# Shaping an antibody against a Paenibacillus LXG protein

A single glutamine sits at the heart of this site, on a helical face of an LXG domain-containing protein from Paenibacillus. Our starting antibody Fv surrounds it with hydrogen bonds. None of these antibodies has been made or assayed, so every structure and binding effect is a prediction.

Target: MFGLSRANNDVKSLEAAQELLSALETLKGRLNTAFKDRVIDTGYYQSVRADTHSIEQTLRTFALHHERSYNRSVGFVERMQQQQPKGMLSK

Starting Fv: VH: EVQLQQSGAELARPGASVKLSCKASGYVFMLYPMQWVKQRPGQGLEWIGAINPVKDKTRYIQNFKGKATLTADKSSSTAYMQLSSLASEDSAVYYCARSGFPNHDSALEYWGQGTSVTVSS VL: DIVMTQSPASLSMAIGEKVTIRCITSTDVNDYLNWYQQKPGEPPKLLISEAYARGPGVPSRFSSSGYGTDFVFTIENMLSEDVADYYCLQVYSKLSTFGGGTKLEIK

The two are predicted to dock like this:
């Protein structure tokens, strides 16, 4: 089933994106603690925060792509299933 | 912009079930857990549980195990809560709320408008 | 479940006065404690997360402090629009819990 295989891949990609974004929030938390405890200086802190923000935006764009792909794949399968069982044709 | 649109008010008899919906828009639905909160008239807020829609994982505070069932429809970006065996103490406003972070029960940053459930004989 | 003790349960303050609300947790929640405002007929609104972020449009007169088990929420220079119920929420554990709430009124 071509549409279902794509939808399954989209779910796996979305799960990975969710886990990576969650790990990124953990990293931000540890970075904040290190800065608050004066283990790292302002320059290093700000540099790493900027990098994590950039990575976050990329992951969110990746996730949006796969959600849209999932919705297209599910819509395709639904249309095929409606056609197979003689579907209820609207006028 | 992030929006959570909840279904309309419910009037039910004791012993019945109701299913509340929460339609999400303006963000990637599967990235964020959806949480549910109860508030009885004149009372405080009670956290019910959460669902992670991409993993189909649910968590419930003990008082709501067996009472609430959380589900999600990924393709329609809609979360649901079914309340079973309704009793007078289930009469409340129920809110859906989205976590501030993916895969994390962080601050409840975005809230639905609430759904009123009234259980009467 | 982490038990949240929020005090006082109700508070009457004059305009311009400093409002102080406390939230004490039964176990260490680090800085994972949030504050919400709720006005009648409305859903709660996030005011402060312990990541020190005020939500968009949240005035600087709202602040919080604390770590571990003892947290304080403050309103400097109370205004009539601050009349509401206030709640703390811990998000440290997988099972979040609210404080009992504080009803804030004008004296």
């Amino acid at each position: 089933m071509f549409g279902l295989s794509r939808a399954n891949n989209d779910v796996k990609s979305l799960e990975a994106a969710q886990e990576l974004l969650s790990a990124l929030e953990t990293l931000k938390g540890r970075l904040n603690t290190a800065f608050k405890d004066r283990v790292i200086d302002t320059g290093y802190y700000q540099s790493v925060r900027a990098d994590t923000h950039s990575i976050e935006q990329t992951l969110r764009t990746f996730a949006l792509h796969h959600e849209r792909s999932y919705n297209r794949s599910v819509g395709f399968v639904e249309r095929m299933q409606q056609q197979q069982p003689k579907g209820m044709l609207s006028k | 912009e992030v929006q959570l649109q909840q279904s309309g008010a419910e009037l039910a008899r004791p012993g019945a079930s109701v299913k509340l919906s929460c339609k999400a828009s303006g963000y990637v639905f599967m990235l964020y857990p959806m949480q549910w909160v109860k508030q009885r008239p004149g009372q405080g807020l009670e956290w019910i549980g959460a669902i992670n829609p991409v993993k189909d994982k649910t968590r419930y505070i003990q008082n709501f195990k067996g009472k609430a069932t959380l589900t999600a429809d990924k393709s329609s970006s809609t979360a649901y809560m079914q309340l079973s065996s309704l009793a007078s103490e289930d009469s409340a406003v129920y809110y859906c709320a989205r976590s501030g972070f993916p895969n994390h029960d962080s601050a409840l940053e975005y809230w639905g408008q609430g759904t009123s459930v009234t259980v009467s004989s | 479940d982490i038990v949240m003790t929020q005090s006082p349960a109700s508070l009457s303050m004059a305009i311009g006065e400093k409002v102080t609300i406390r939230c004490i947790t039964s176990t260490d929640v680090n800085d994972y404690l949030n504050w919400y405002q709720q006005k009648p007929g409305e859903p709660p609104k996030l005011l402060i997360s312990e990541a020190y972020a005020r939500g968009p449009g949240v005035p600087s007169r709202f602040s919080s402090s604390g770590y571990g088990t003892d947290f304080v929420f403050t309103i400097e220079n109370m205004l009539s629009e601050d009349v509401a119920d206030y709640y703390c929420l811990q998000v440290y554990s997988k099972l979040s819990t609210f404080g009992g709430g504080t009803k804030l009124e004008i004296k």

Numbering runs sequentially along each chain. The glutamine is target Q18, held by heavy N52 and the backbone of heavy M30 and L31. Each mutant is built on the current lead, initially the starting Fv, and compared with it.

## Heavy F29->W

Heavy F29, in CDR-H1, hydrogen-bonds to target E67 through its backbone. With tryptophan here, predicted binding is unchanged.

The bond survives, and heavy K74 picks up a contact with target V11. A backbone interaction probably cares little which aromatic ring is attached. The starting Fv stays the lead.

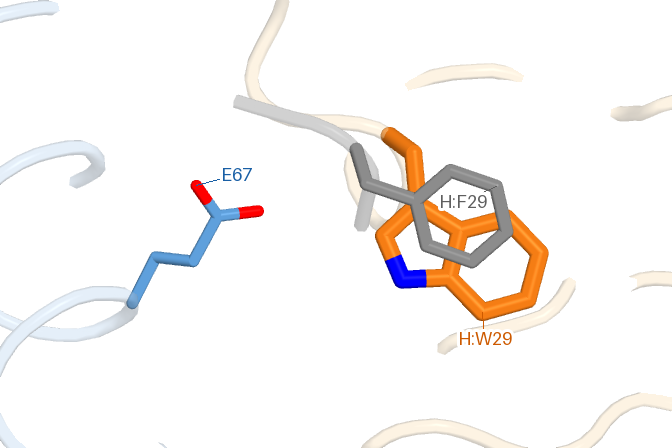
Heavy F29->W beside target E67, with the old side chain gray, the new one orange and target residues blue. Throughout, dashed lines are the polar contacts of just the one model drawn; the text counts only contacts that most of the models share.

## Heavy Y27->N

Heavy Y27, also in CDR-H1, only grazes target E67. Substituting asparagine is predicted to impair binding.

The mutant has no reliable pose. So faint a contact hardly explains the loss, though the ring may help support the loop.

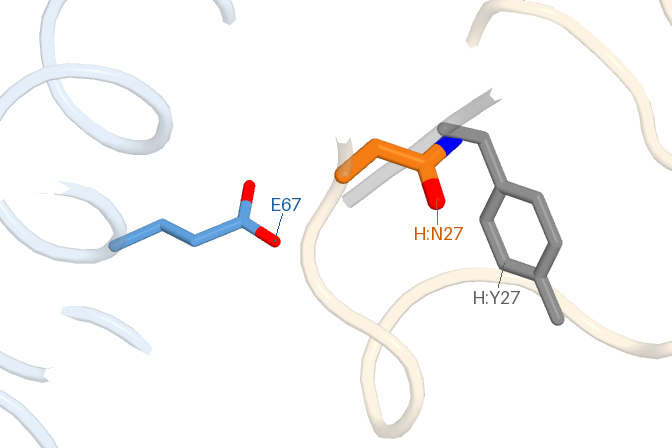
Heavy Y27->N near target E67.

## Heavy K55->N

In CDR-H2, heavy K55 lies against target E15 and E19, forming a salt bridge with the latter. Asparagine leaves predicted binding about level, and the lead stands.

The shorter side chain just brushes target E15, and heavy N103 loses its packing on target S22. The salt bridge appears dispensable.

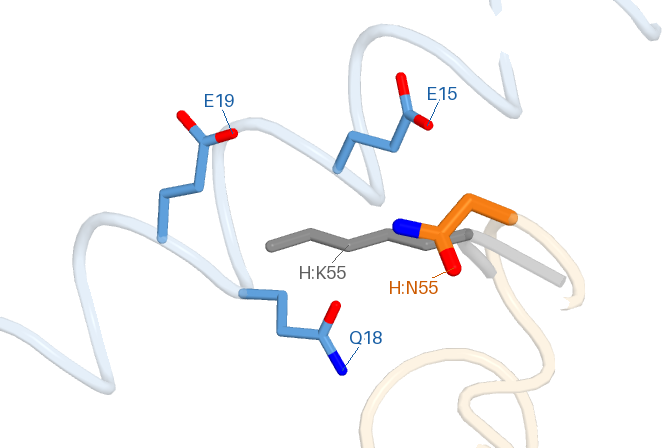
Heavy K55->N with target E15, Q18 and E19.

## Heavy M30->L, L31->G and P33->H

In CDR-H1, heavy M30 packs against target L14 and Y70, and heavy L31 against target A17, Q18, L21 and A63. Both backbones bond to target Q18, which heavy P33 scarcely reaches. Together, the substitutions give a predicted loss.

No dependable pose emerges. Glycine removes a leucine from a largely hydrophobic patch, a plausible cause, but either companion could contribute.

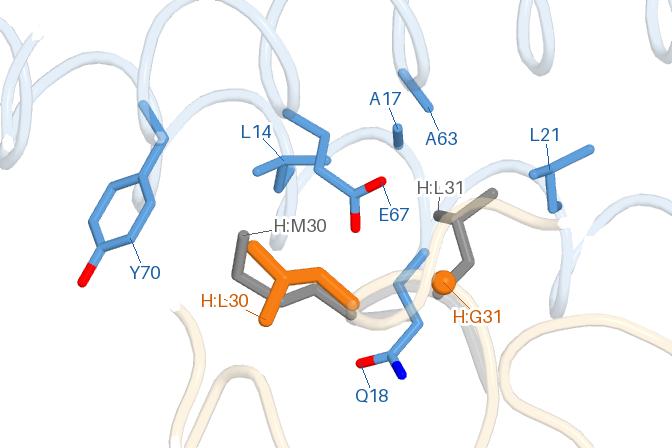
Heavy M30->L and L31->G, overlaid on the earlier pose, with target L14, A17, Q18, L21, A63 and Y70.

## Heavy V28->N, F101->Y and P102->V

Heavy V28 rests on target A63, L64 and E67. In CDR-H3, heavy F101 meets target E25 and heavy P102 meets target L21. Predicted affinity falls for this combination.

Its placement is uncertain. Polar asparagine may suit the alanine and leucine surface poorly, although this mutant cannot separate the three effects.

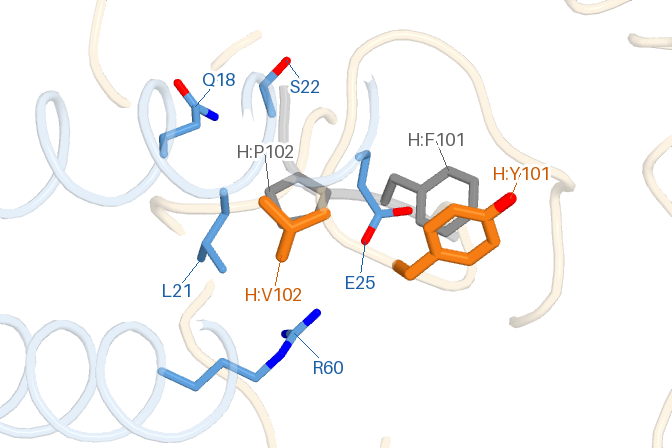
Heavy F101->Y and P102->V, overlaid on the earlier pose, near target L21, S22 and E25.

## Heavy K55->Y

Tyrosine now replaces the lysine that contacts target E15 and pairs with E19. Predicted binding is weaker.

The mutant cannot be placed with confidence. Since asparagine also gives up the charge and is tolerated, the likelier problem is fitting a bulky ring beside these glutamates.

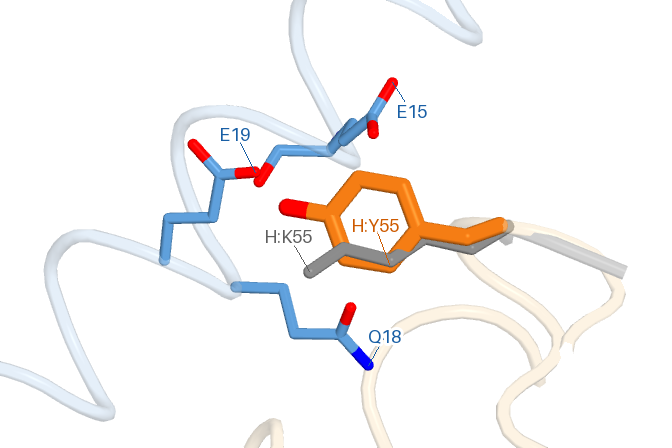
Heavy K55->Y, overlaid on the earlier pose, with target E15, Q18 and E19.

## Heavy N52->D

Heavy N52, in CDR-H2, hydrogen-bonds to target Q18. Swapping its amide for a carboxylate leaves predicted binding essentially the same, so the substitution is not kept.

Aspartate has nearly the same shape and preserves the bond. Heavy K55 trades its contacts with target E19 for a hydrogen bond to Q18, and the heavy N103 backbone bonds to target S22.

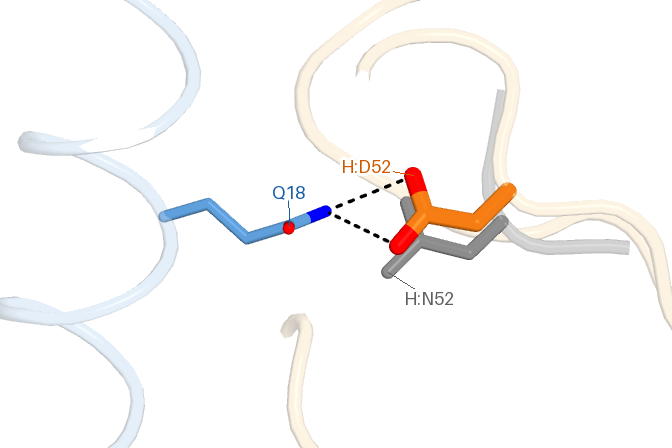
Heavy N52->D beside target Q18.

## Light Y52->E

Light Y52, in CDR-L2, makes only glancing contact with target K36. Glutamate here is predicted to improve binding.

Light E52 forms a salt bridge with that lysine. Complementary charge probably turns a marginal contact into a useful one, and this mutant becomes the current lead.

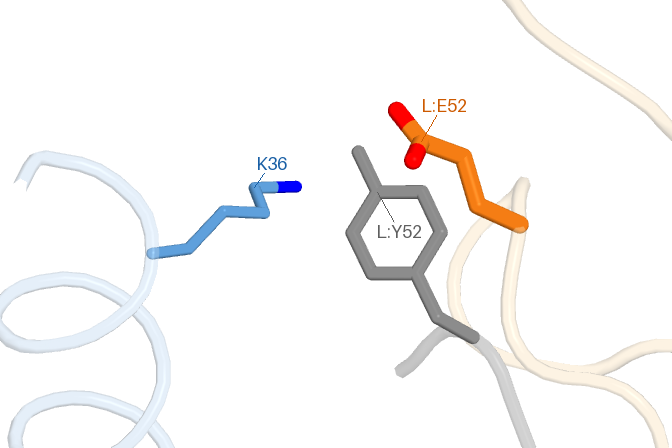
Light Y52->E with target K36, the old binder overlaid on the new pose.

## Heavy P102->Y

Heavy P102 sits against target L21. With tyrosine in its place, predicted binding is unchanged and the current lead holds.

The new residue bonds to target S22 through its backbone, and heavy M30 gains packing and a backbone bond with target E67. However, the packing of heavy 102 on target L21 and heavy N103 on target S22 disappears. These changes may cancel out.

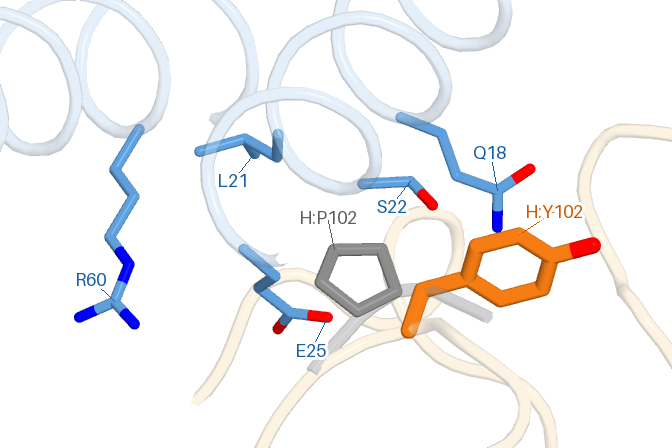
Heavy P102->Y near target L21, S22 and E25.

## Heavy F29->K, N52->H and P102->H

These substitutions span all three heavy CDRs, where the old residues contact target E67, Q18 and L21, respectively. The result is a large predicted loss.

There is no trustworthy pose to inspect. Histidine at heavy 52 could disrupt the bond to target Q18, but the blame cannot be assigned to one position.

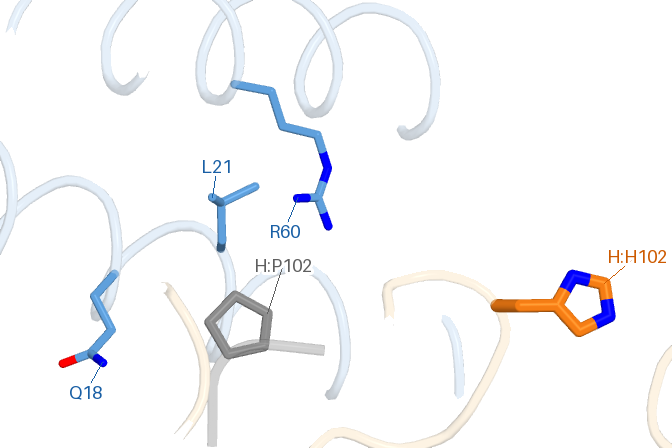
Heavy P102->H, overlaid on the earlier pose, with target Q18, L21 and R60.

## Heavy N52->T

Threonine alone replaces the asparagine that bonds to target Q18. Predicted affinity falls sharply.

The pose becomes unreliable. Threonine is polar too, but it branches close to the backbone and has a shorter reach. Given that aspartate is tolerated, this position seems to need an asparagine-like shape that puts a hydrogen-bonding group in the right spot.

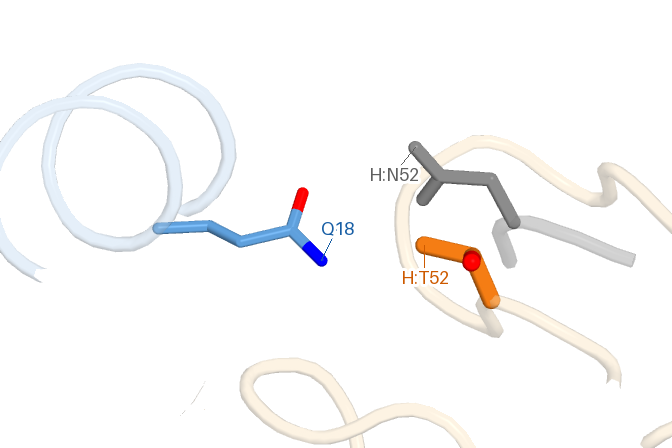
Heavy N52->T beside target Q18.

## Heavy P102->V

This time valine is the only change, replacing the proline that lies against target L21. Predicted binding is stronger.

Heavy V102 keeps that contact and also packs against target S22. A compact hydrophobic side chain seems to fit this stretch of helix better than tyrosine, while covering more of it than proline. The earlier loss with this valine therefore probably involved its companion substitutions. It joins light E52 in the current lead.

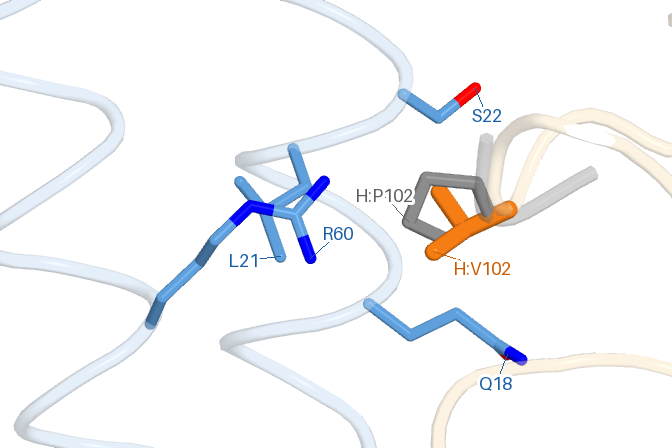
Heavy P102->V with target Q18, L21, S22 and R60.

## Heavy F101->G and D105->N, light A53->M

Heavy F101 leans on target E25, while heavy D105 in CDR-H3 and light A53 in CDR-L2 make no lasting target contact. Together, the substitutions deliver a large predicted gain, and all three carry forward.

Heavy G101 hardly touches target E25, and the other two new residues still lack stable contacts. Instead, the heavy V102 backbone now bonds to target E25, and heavy M30 adds packing and a backbone bond with target E67. Removing the ring may let the loop settle closer, and removing a negative charge may ease its approach to an acidic surface. Neither idea is tested alone, and the contacts reveal no role for light M53.

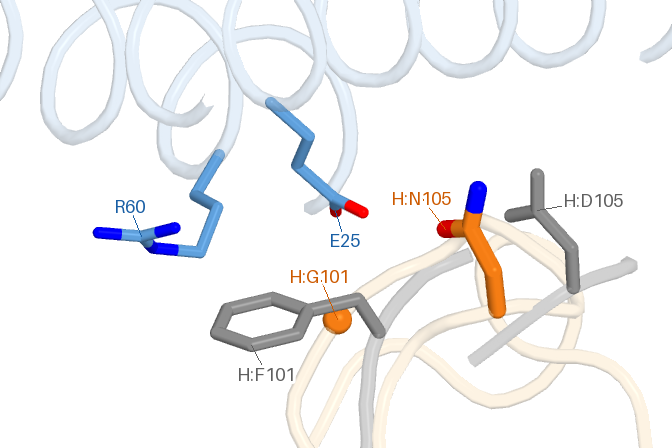
Heavy F101->G and D105->N with target E25 and R60.

## Heavy F29->K, P33->V and N52->S

Heavy F29 supplies a backbone bond to target E67, heavy P33 skims target Q18, and heavy N52 bonds to that glutamine. Predicted binding is greatly reduced.

The antibody adopts a different pose, with heavy K29 forming a salt bridge to target E15. Heavy V33 and S52 have no persistent contacts. Losing the bond to target Q18 may matter, as the threonine mutant suggests, and the new salt bridge evidently does not rescue the combination.

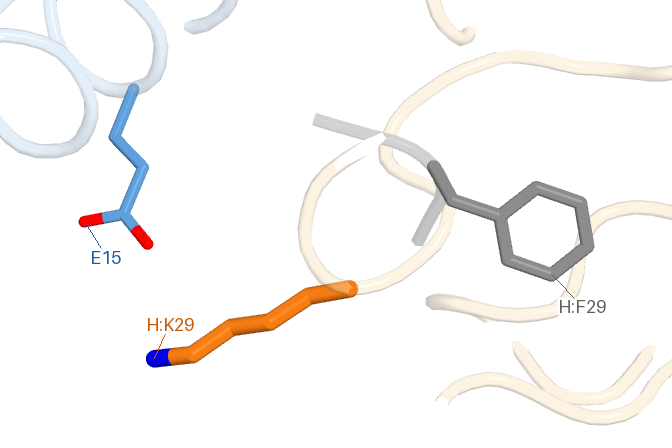
Heavy F29->K with target E15, the old binder overlaid on the new pose.

## Heavy L31->Q, K55->R and V102->R

Heavy L31 covers target A17, Q18, L21 and A63, and heavy K55 contacts target E15 and E19. Heavy V102 spans target L21 and S22, with its backbone bonded to E25. For this mutant, predicted binding is much weaker.

No convincing pose is found. Both hydrophobic partners of target L21 become polar or charged, a likely cost, though the individual effects are unresolved.

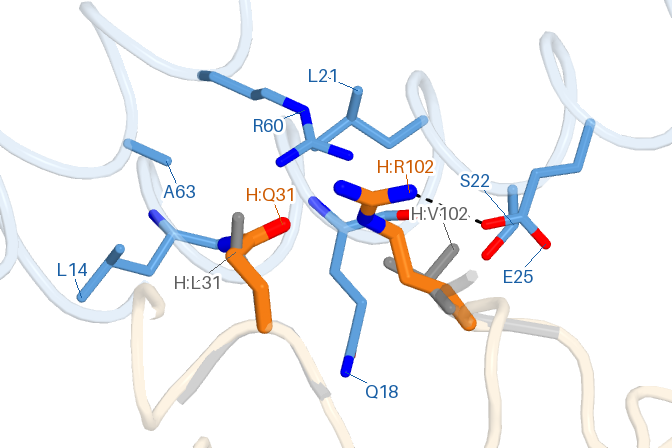
Heavy L31->Q and V102->R with target L14, Q18, L21, S22, E25 and A63.

## Heavy Y32->K

In the current lead, heavy Y32 of CDR-H1 only brushes target Q18 and R60. Lysine brings a predicted loss.

It retains a faint contact with target Q18, while heavy S106 gains a hydrogen bond to target E25. The contacts leave the loss unexplained, though a positive charge near target R60 could be unfavorable.

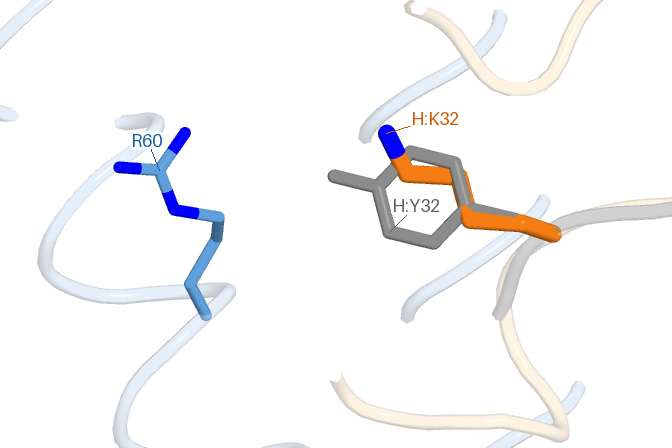
Heavy Y32->K near target R60.

## What this target wants

The best design carries heavy F101->G, P102->V and D105->N with light Y52->E and A53->M. Its modelled interface is confident, and its predicted binding is much stronger than that of the starting Fv.

Final Fv: VH: EVQLQQSGAELARPGASVKLSCKASGYVFMLYPMQWVKQRPGQGLEWIGAINPVKDKTRYIQNFKGKATLTADKSSSTAYMQLSSLASEDSAVYYCARSGGVNHNSALEYWGQGTSVTVSS VL: DIVMTQSPASLSMAIGEKVTIRCITSTDVNDYLNWYQQKPGEPPKLLISEAEMRGPGVPSRFSSSGYGTDFVFTIENMLSEDVADYYCLQVYSKLSTFGGGTKLEIK

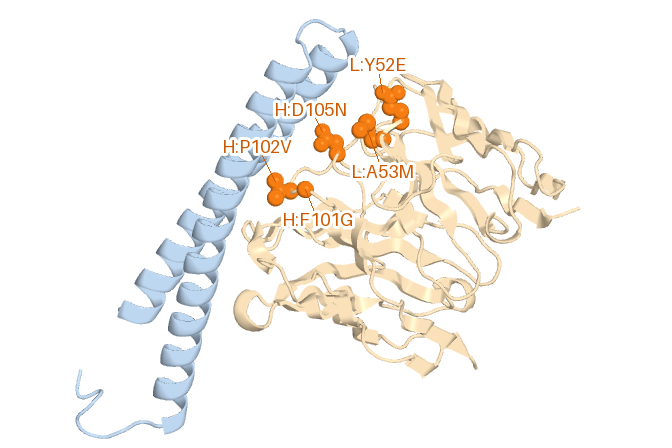
The final complex, with the target pale blue, the antibody pale orange and the changed side chains as orange spheres.

The predictions favor a hydrogen bond to target Q18 from asparagine or aspartate at heavy 52, framed by hydrophobic packing. Heavy V28, M30, L31 and V54 provide that packing around target L14, L21, A63, L64 and Y70, although none is varied alone. Backbone bonds from heavy F29 and M30 hold target E67.

In CDR-H3, the models prefer a compact valine at heavy 102 against target L21 and S22, with heavy N103 bonding to target S22 and E25. Heavy G101, heavy N105 and light M53 are supported only as a set. At the edge, glutamate at light 52 suits target K36, whereas the salt bridge from heavy K55 looks optional.

The predictions argue against threonine at heavy 52, tyrosine at heavy 55, and trading the tyrosines at heavy 27 and 32 for asparagine and lysine, respectively. More tentatively, they discourage shrinking heavy L31 or putting polar side chains against the hydrophobic patch.